# Tuning an antibody against diphthamide biosynthesis protein 3

Target, diphthamide biosynthesis protein 3: MSVFHDEVEIEDFEYDEETETYSYPCPCGDRFLITREDLENGEDVATCPSCSLIIRVIYDQEQFVCGEVVSAPTSKELVKC

Starting antibody Fv (numbered sequentially along each chain, with H: marking heavy-chain residues, L: light-chain residues and no prefix the target's): VH: QVQLQESGPGLVAPSQSLSITCTVSGFSLGIRGVNWVRQPPGKGLEWLGMIYSEGDTLYNSALKSRLSISKDNSKSQVFLKMNSLHTDDTARYYCARRRHGYLGYWGQGTTLTVSS VL: DIVLTQSPASLSASVGETVTITCRASGNIHNNLAWYQQKQGKSPQLLVYSASKLADGVPSRFSGSGSGTQYSLKINSLQPEDFGSYYCQHDYFGLSTFGGGTKLEIK

Structure prediction before any mutation:
Amino acid sequence: MSVFHDEVEIEDFEYDEETETYSYPCPCGDRFLITREDLENGEDVATCPSCSLIIRVIYDQEQFVCGEVVSAPTSKELVKC
Amino acid sequence: QVQLQESGPGLVAPSQSLSITCTVSGFSLGIRGVNWVRQPPGKGLEWLGMIYSEGDTLYNSALKSRLSISKDNSKSQVFLKMNSLHTDDTARYYCARRRHGYLGYWGQGTTLTVSS
Amino acid sequence: DIVLTQSPASLSASVGETVTITCRASGNIHNNLAWYQQKQGKSPQLLVYSASKLADGVPSRFSGSGSGTQYSLKINSLQPEDFGSYYCQHDYFGLSTFGGGTKLEIK
């Protein structure tokens, strides 16, 4: 049974351009992670590398399926094509 | 604009059941979950439970045996049901939605009095 | 389960004073803490999230701080509209816990 810690809009995540990874604080002290590639593939679950908590990521999937992304979004923006 | 509004019976006898409705607007229950919180007169806030956008529920462990949360996405309504009421269940009942990971949107609350 | 202990339970202060309210967690909560204000007869309102970030529209005289198990809400230069009750909240795995509250009264 998957029980999410939270349902979080992608605009509340921080984005690291080097790793192309979105992150959000985890109650365990680590961070939930989801990559741009994950989002482009339609994934909406961010996971914590240190614990079993998961969060559901709310985002506009149409912006990811419209082809190549030419720029990385900021941590406060929806992922753009 | 996100809004939540509670409605309930106001007065209920002990040992009976409660049903409170939270009507929402400005967002979809298919995308965002809703939390329930109560506040006895002159006392603090107590989280009761929540329902996720996909329908899974979580409950305050002390009250879990008496609580049921459900929803109707097409009516934009969330329902709180509580069985076996005691006078200690007298409180103002709120529904609330998360913002920034915390309860940023609240209804005005509805008062339930449990009295014979 | 994490237990949140607020202190003081009540506080009297005058307009223009600076006050600090504390919230102690029974274990490390890694800044996963919010503060709420509740004015008499009104719904709670989110003031601070993630321990130190101000919610939309909250005046800068409010500030949150802390880490680990010790967190504080500071209100500089109290205004008449700041009197009421204050609650801290921690959230874990969807489960929410509130502190017992601090009632801030005019002296």

All structures and binding outcomes here came from computation, and none from experiment.

## Trial 1

The predicted effect of H:Tyr52 to Ser was weaker binding. In CDR-H2, the tyrosine had rested against Val3, Phe4 and Glu7 and hydrogen-bonded to the Phe4 backbone. Serine was probably too short to do the same, although the variant could not be placed reliably on the target.

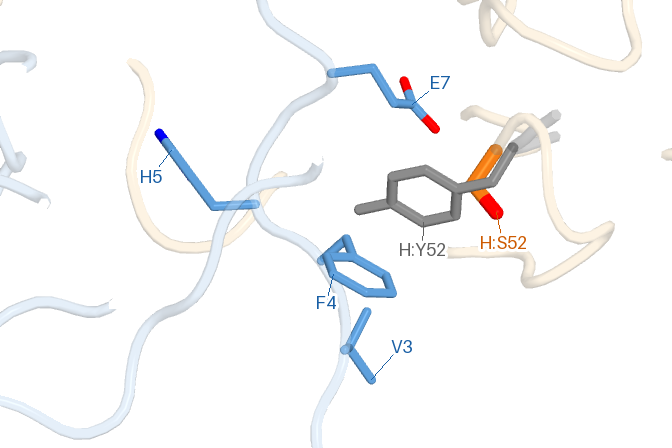
H:Tyr52 (gray) to Ser (orange), with target residues Val3, Phe4, His5 and Glu7 in blue. Each close-up shows one of several predicted models, with close polar atoms joined by dashes; the text follows the consensus of the predictions, so the two can differ.

## Trial 2

Relative to the template, the best design so far, H:Ile31 to Gln did essentially nothing to predicted binding. This CDR-H1 position exchanged packing against Ile58 for a backbone hydrogen bond to Arg56, apparently an even trade. The starting design remained the template.

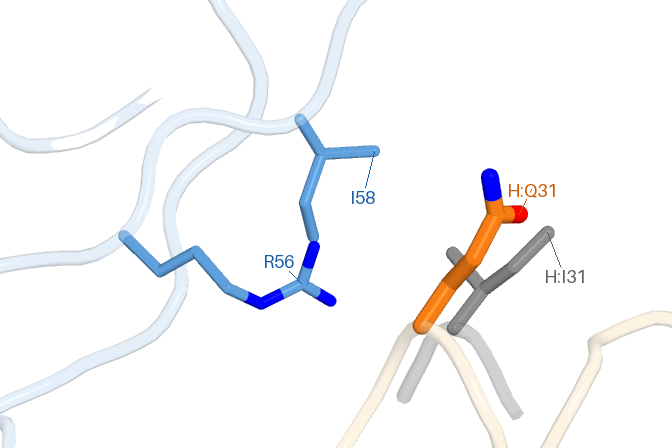
H:Ile31 to Gln, with target Arg56 and Ile58.

## Trial 3

Together, H:Ser53 to Arg and L:Asp91 to Glu were an affinity-reducing change in the model. The serine had hydrogen-bonded to Glu7 through both backbone and side chain, while the CDR-L3 aspartate lay near the similarly charged Asp6. No dependable pose emerged. Arginine may have been too bulky for the serine's place, but the pair's effects could not be separated, and neither mutation was kept.

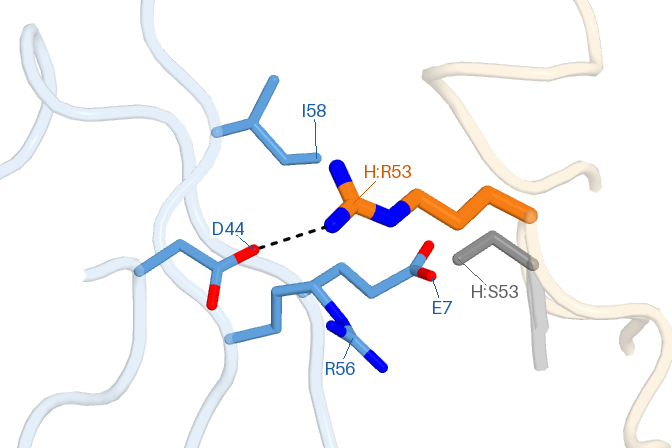
H:Ser53 to Arg, with target Glu7, Asp44, Arg56 and Ile58.

## Trial 4

After H:Leu29 to Tyr and H:Gly33 to Met, the binder was predicted to hold the target more tightly than the template did. Leucine had made no lasting contact, whereas tyrosine lay against Glu9, Ile58 and Tyr59 and hydrogen-bonded to Glu11. Methionine replaced glycine's backbone hydrogen bond to Glu7 with packing against Asp6 and Glu7.

The pose shifted, adding hydrogen bonds from H:Arg98 and H:Gly101 and removing one from L:His30. The larger CDR-H1 side chains plausibly covered more of the target, and both entered the template.

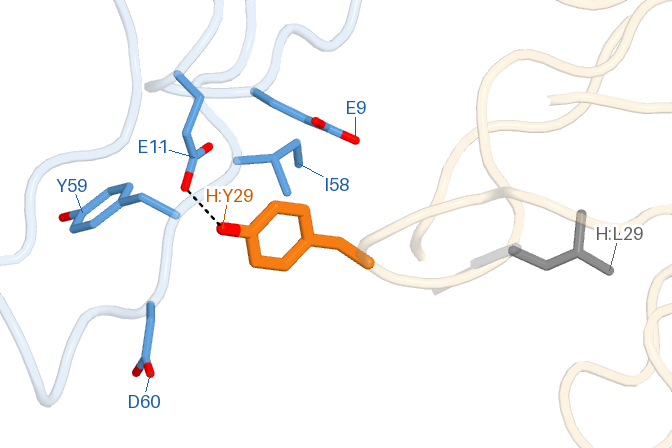
H:Leu29 to Tyr, with target Glu9, Glu11, Ile58 and Tyr59 and the old binder overlaid on the new pose.

## Trial 5

The expected effect of H:Tyr52 to Lys with H:Arg98 to Leu was much weaker binding. The original residues had hydrogen-bonded to the backbones of Phe4 and His5, respectively. Lysine lacks the aromatic ring, and leucine's side chain cannot donate a hydrogen bond, so either could have mattered. The variant's placement was too uncertain to say more, and it was dropped.

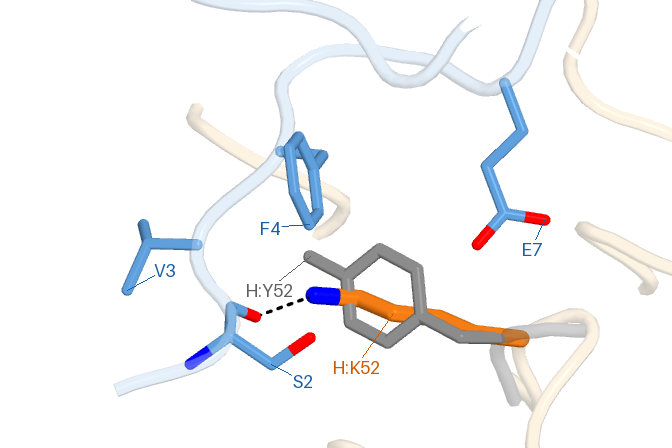
H:Tyr52 to Lys, with target Ser2, Val3, Phe4 and Glu7.

## Trial 6

What L:Ser50 to Val and L:Asp91 to Asn did to computed binding was reduce it. Valine reached Pro27 from CDR-L2, where serine had had no consistent partner, and position 91 only grazed His5 before and after. Elsewhere, some contacts formed while H:Arg32 left Glu7. These changes did not readily explain the decline, and the template stood.

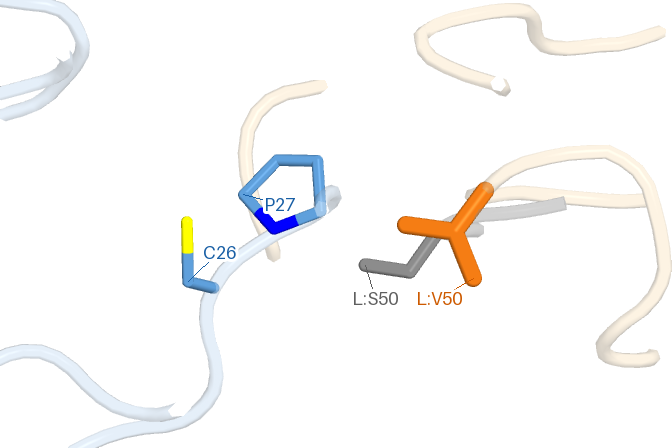
L:Ser50 to Val, with target Cys26 and Pro27.

## Trial 7

In the modelled complex, H:Tyr29 to His with H:Tyr102 to Phe lowered affinity. Histidine kept the contact with Ile58 but lost Glu9, Glu11 and Tyr59, and the hydrogen bonds from H:Arg98 and H:Gly101 disappeared. Position 102 had no stable contact in either form, making histidine's shorter reach the likelier, though unproven, cause. Both tyrosines stayed.

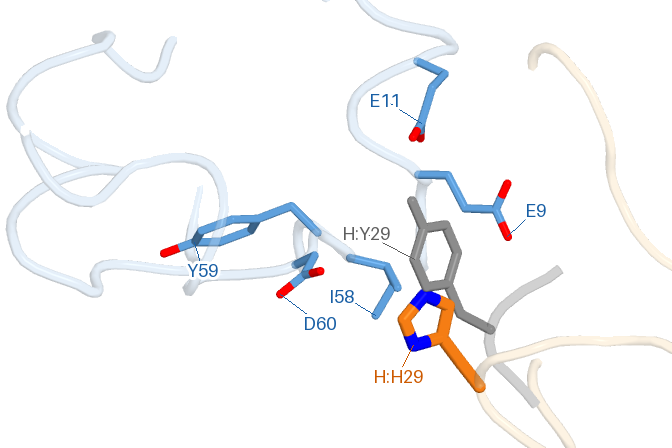
H:Tyr29 to His, with target Glu9, Glu11, Ile58 and Tyr59.

## Trial 8

After H:Tyr29 to Met and H:Tyr52 to Trp, the binder's predicted grip was looser than the template's. Methionine retained none of its predecessor's contacts. Tryptophan preserved the Phe4 packing and hydrogen bond, but touched Val3 in place of Glu7 as the pose moved. The result again suggested a preference for tyrosine at 29, without clearing tryptophan. Neither mutation was adopted.

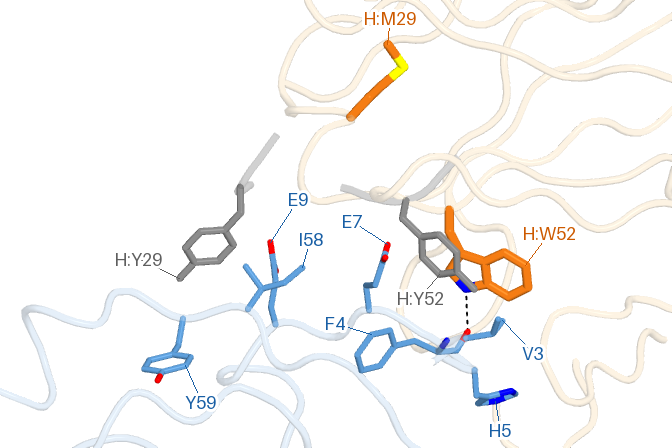
H:Tyr52 to Trp and H:Tyr29 to Met, with target Val3, Phe4, Glu7, Glu9, Ile58 and Tyr59.

## Trial 9

The computed effect of L:Phe93 to Gly was stronger binding. The CDR-L3 phenylalanine had leaned on Val3, Ser52 and Leu53, while glycine merely brushed Val3, Phe4, His5 and Leu53. Contacts alone did not account for the gain; perhaps glycine let the loop settle with less strain. It joined the template.

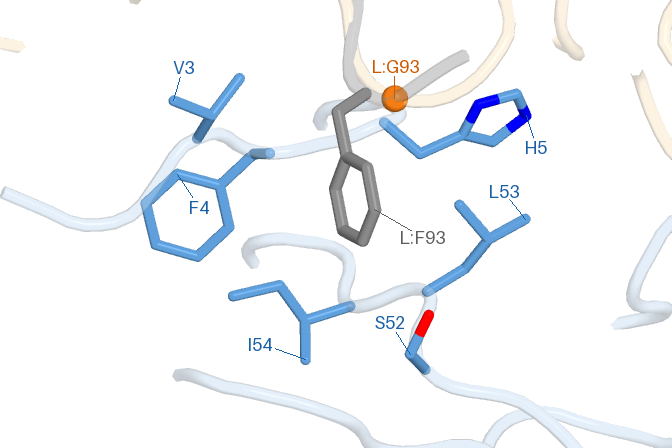
L:Phe93 to Gly, with target Val3, Phe4, His5, Ser52 and Leu53.

## Trial 10

Relative to the template, H:Met33 to Ser with L:Gly93 to Val sharply reduced predicted binding. Serine gave up packing against Asp6 and Glu7 for a backbone hydrogen bond to Glu7. Valine met His5 through packing and a backbone hydrogen bond. Salt bridges formed elsewhere, but H:Arg32 lost its bridge to Glu9 and H:Tyr52 its bond to Phe4. Lost bulk at 33, added bulk at 93, or both could have been responsible, and the pair was discarded.

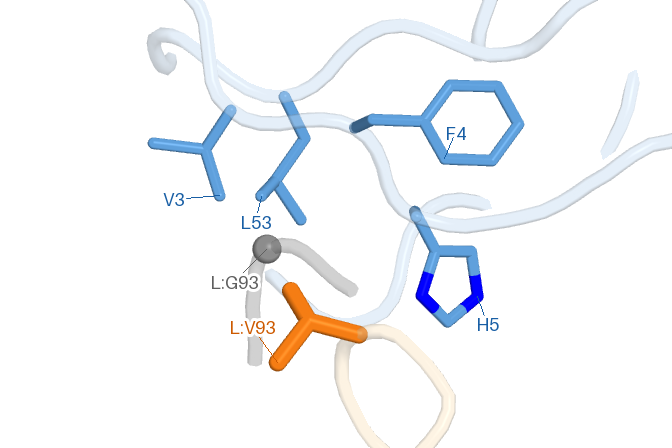
L:Gly93 to Val, with target Val3, Phe4, His5 and Leu53.

## Trial 11

Combining H:Leu58 to Tyr with L:Gly94 to Thr was predicted to be an affinity-reducing change. Position 58 contacted Val3 either way. Threonine also pressed against Val3, where glycine had only skimmed Val3, Phe4 and His5. Two enlarged side chains may have crowded the target's N-terminal segment, and the template was left unchanged.

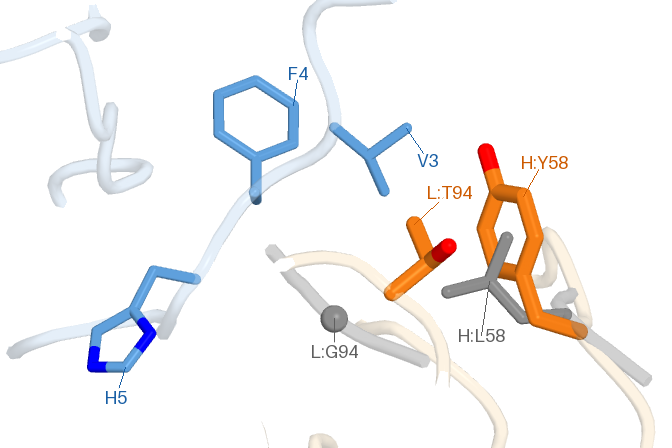
L:Gly94 to Thr and H:Leu58 to Tyr, with target Val3, Phe4 and His5.

## Trial 12

After H:Asp56 to Pro, the modelled binder held on far more loosely than the template. Neither residue engaged the target steadily, and a new salt bridge from H:Arg98 to Asp6 offered no explanation. Proline restricts the backbone and removes its amide hydrogen, so it may have distorted CDR-H2. Aspartate was retained.

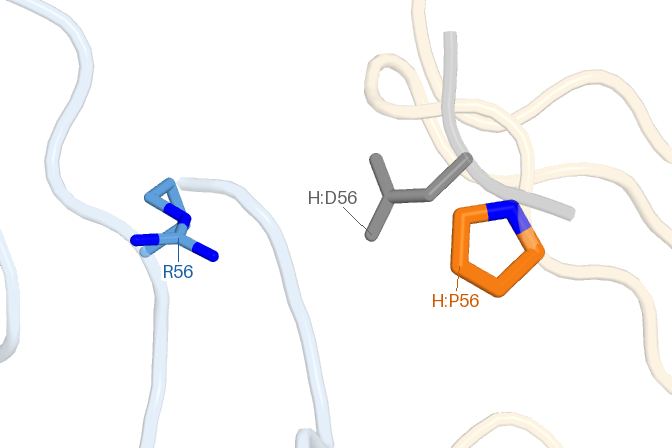
H:Asp56 to Pro, with target Arg56.

## Trial 13

The predicted effect of H:Met33 to Gly was much weaker binding. Packing against Asp6 and Glu7 dwindled to a faint touch on Glu7, and the H:Arg98 salt bridge to Asp6 appeared again without compensating. This reversion isolated one mutation from trial 4, indicating that methionine mattered in its own right, probably by filling space at the interface. It stayed in the template.

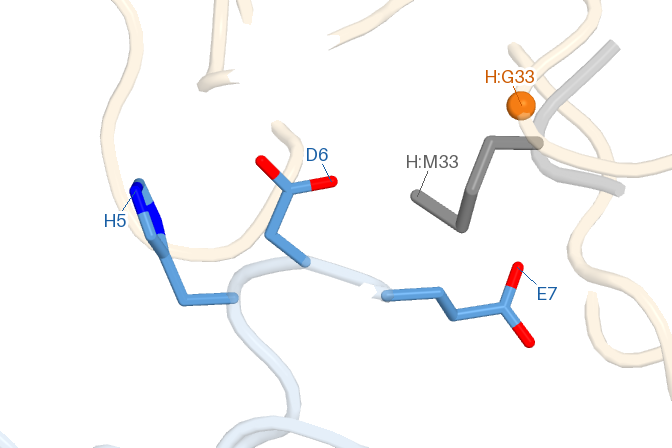
H:Met33 to Gly, with target His5, Asp6 and Glu7.

## Trial 14

What L:Asp91 to Glu did to predicted binding was improve it. Locally this was puzzling, since a backbone hydrogen bond to His5 gave way to a negative charge near Asp6. However, the pose shifted: H:Arg32 gained a salt bridge to Glu11, and H:Tyr52 packed against and hydrogen-bonded to Asp6. These gains may have outweighed some lost CDR-H1 packing.

Glutamate was carried forward. Its different fate in trial 3, on an earlier template and beside H:Arg53, showed why a mutation from a losing pair can deserve its own test.

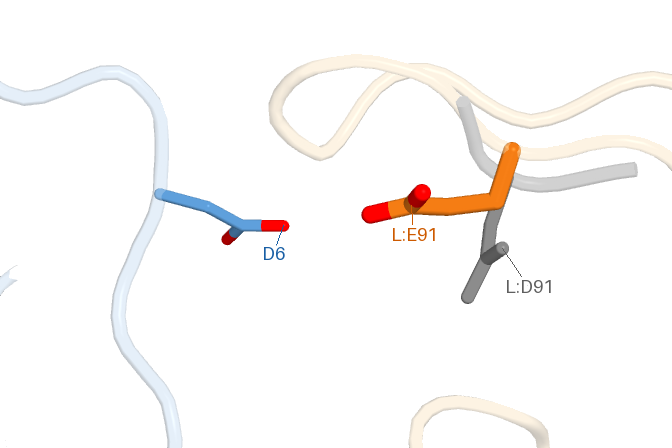
L:Asp91 to Glu, with target Asp6 and the old binder overlaid on the new pose.

## Trial 15

For the computed complex, L:Asn32 to Leu was an affinity-lowering change. Leucine reached Pro27 from a previously unengaged CDR-L1 position. The pose moved again, restoring earlier H:Tyr29 contacts but breaking those of H:Arg32 with Glu11 and H:Tyr52 with Asp6. The hydrophobic contact seemingly came at the cost of a more favorable arrangement, and asparagine remained.

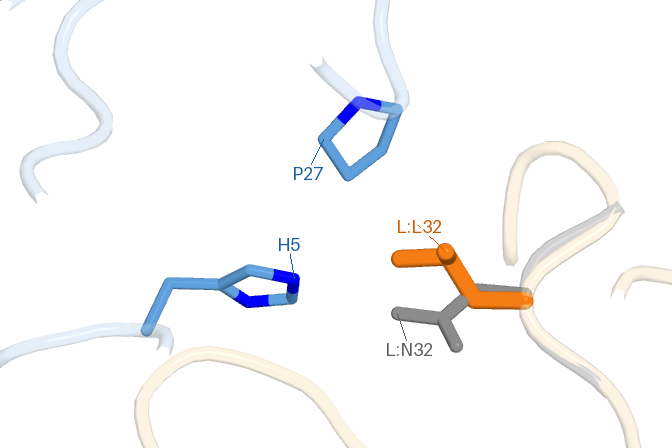
L:Asn32 to Leu, with target His5 and Pro27 and the old binder overlaid on the new pose.

## Trial 16

After L:Gly93 to Phe, the binder was expected to hold the target far more loosely than the template did. The ring reached Leu53, but glycine's backbone hydrogen bond to His5 vanished. So did the L:Tyr92 packing against His5, the L:Gly94 bond to Asp6 and the H:Arg32 bridge to Glu11. In line with trial 9, bulk here appeared to hinder the loop's fit, and glycine was kept.

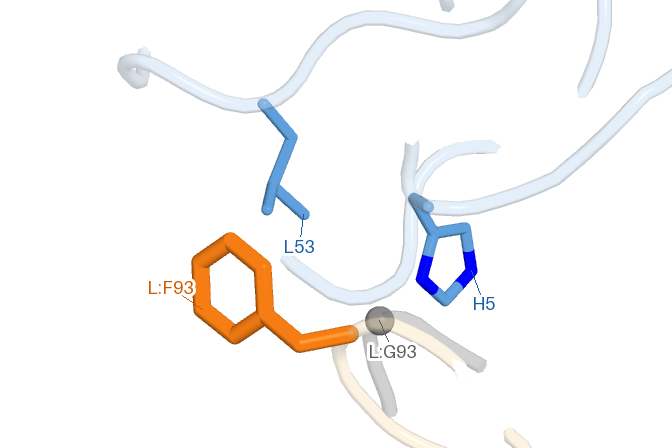
L:Gly93 to Phe, with target His5 and Leu53 and the old binder overlaid on the new pose.

## The resulting design

The best design was the template from trial 14, carrying H:Leu29 to Tyr, H:Gly33 to Met, L:Asp91 to Glu and L:Phe93 to Gly. Its predicted binding was far better than the starting design's, with moderate confidence in the modelled interface.

Final sequence: VH: QVQLQESGPGLVAPSQSLSITCTVSGFSYGIRMVNWVRQPPGKGLEWLGMIYSEGDTLYNSALKSRLSISKDNSKSQVFLKMNSLHTDDTARYYCARRRHGYLGYWGQGTTLTVSS VL: DIVLTQSPASLSASVGETVTITCRASGNIHNNLAWYQQKQGKSPQLLVYSASKLADGVPSRFSGSGSGTQYSLKINSLQPEDFGSYYCQHEYGGLSTFGGGTKLEIK

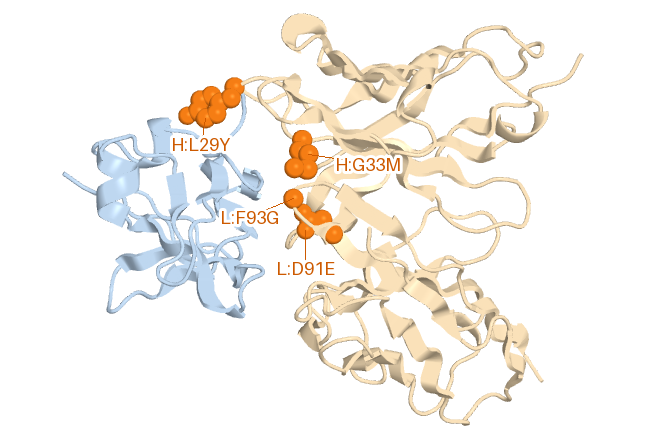
The final complex, with the target pale blue, the binder pale orange and side chains that differ from the start as orange spheres.

## What the target wanted from a binder

The predictions favored positive side chains facing the target's acidic stretch: H:Arg32 at Glu9 and Glu11, H:Arg97 at Glu9, H:Arg98 at Asp6 and H:Arg99 at Asp12, although none was tested alone. Alongside them, they favored large side chains able to pack and, for the tyrosines, hydrogen-bond. H:Tyr29 finished at Tyr59, Asp60 and Gln61, H:Met33 at Glu7, and H:Tyr52 at Asp6 and Glu7, with the small H:Ser53 also bonding to Glu7. In CDR-L3, they preferred L:Glu91 despite its charge, together with L:Gly93 and L:Gly94, whose backbones met His5 and Asp6.

The predictions most clearly disfavored removing the H:Met33 side chain, putting a bulky ring in place of L:Gly93, or replacing H:Asp56 with proline. Every variant that replaced H:Tyr29 or H:Tyr52 also fared worse, as did both that brought a new hydrophobic side chain onto Pro27, though most of these carried a second mutation. An added contact, even a salt bridge, was not enough to signal better predicted binding.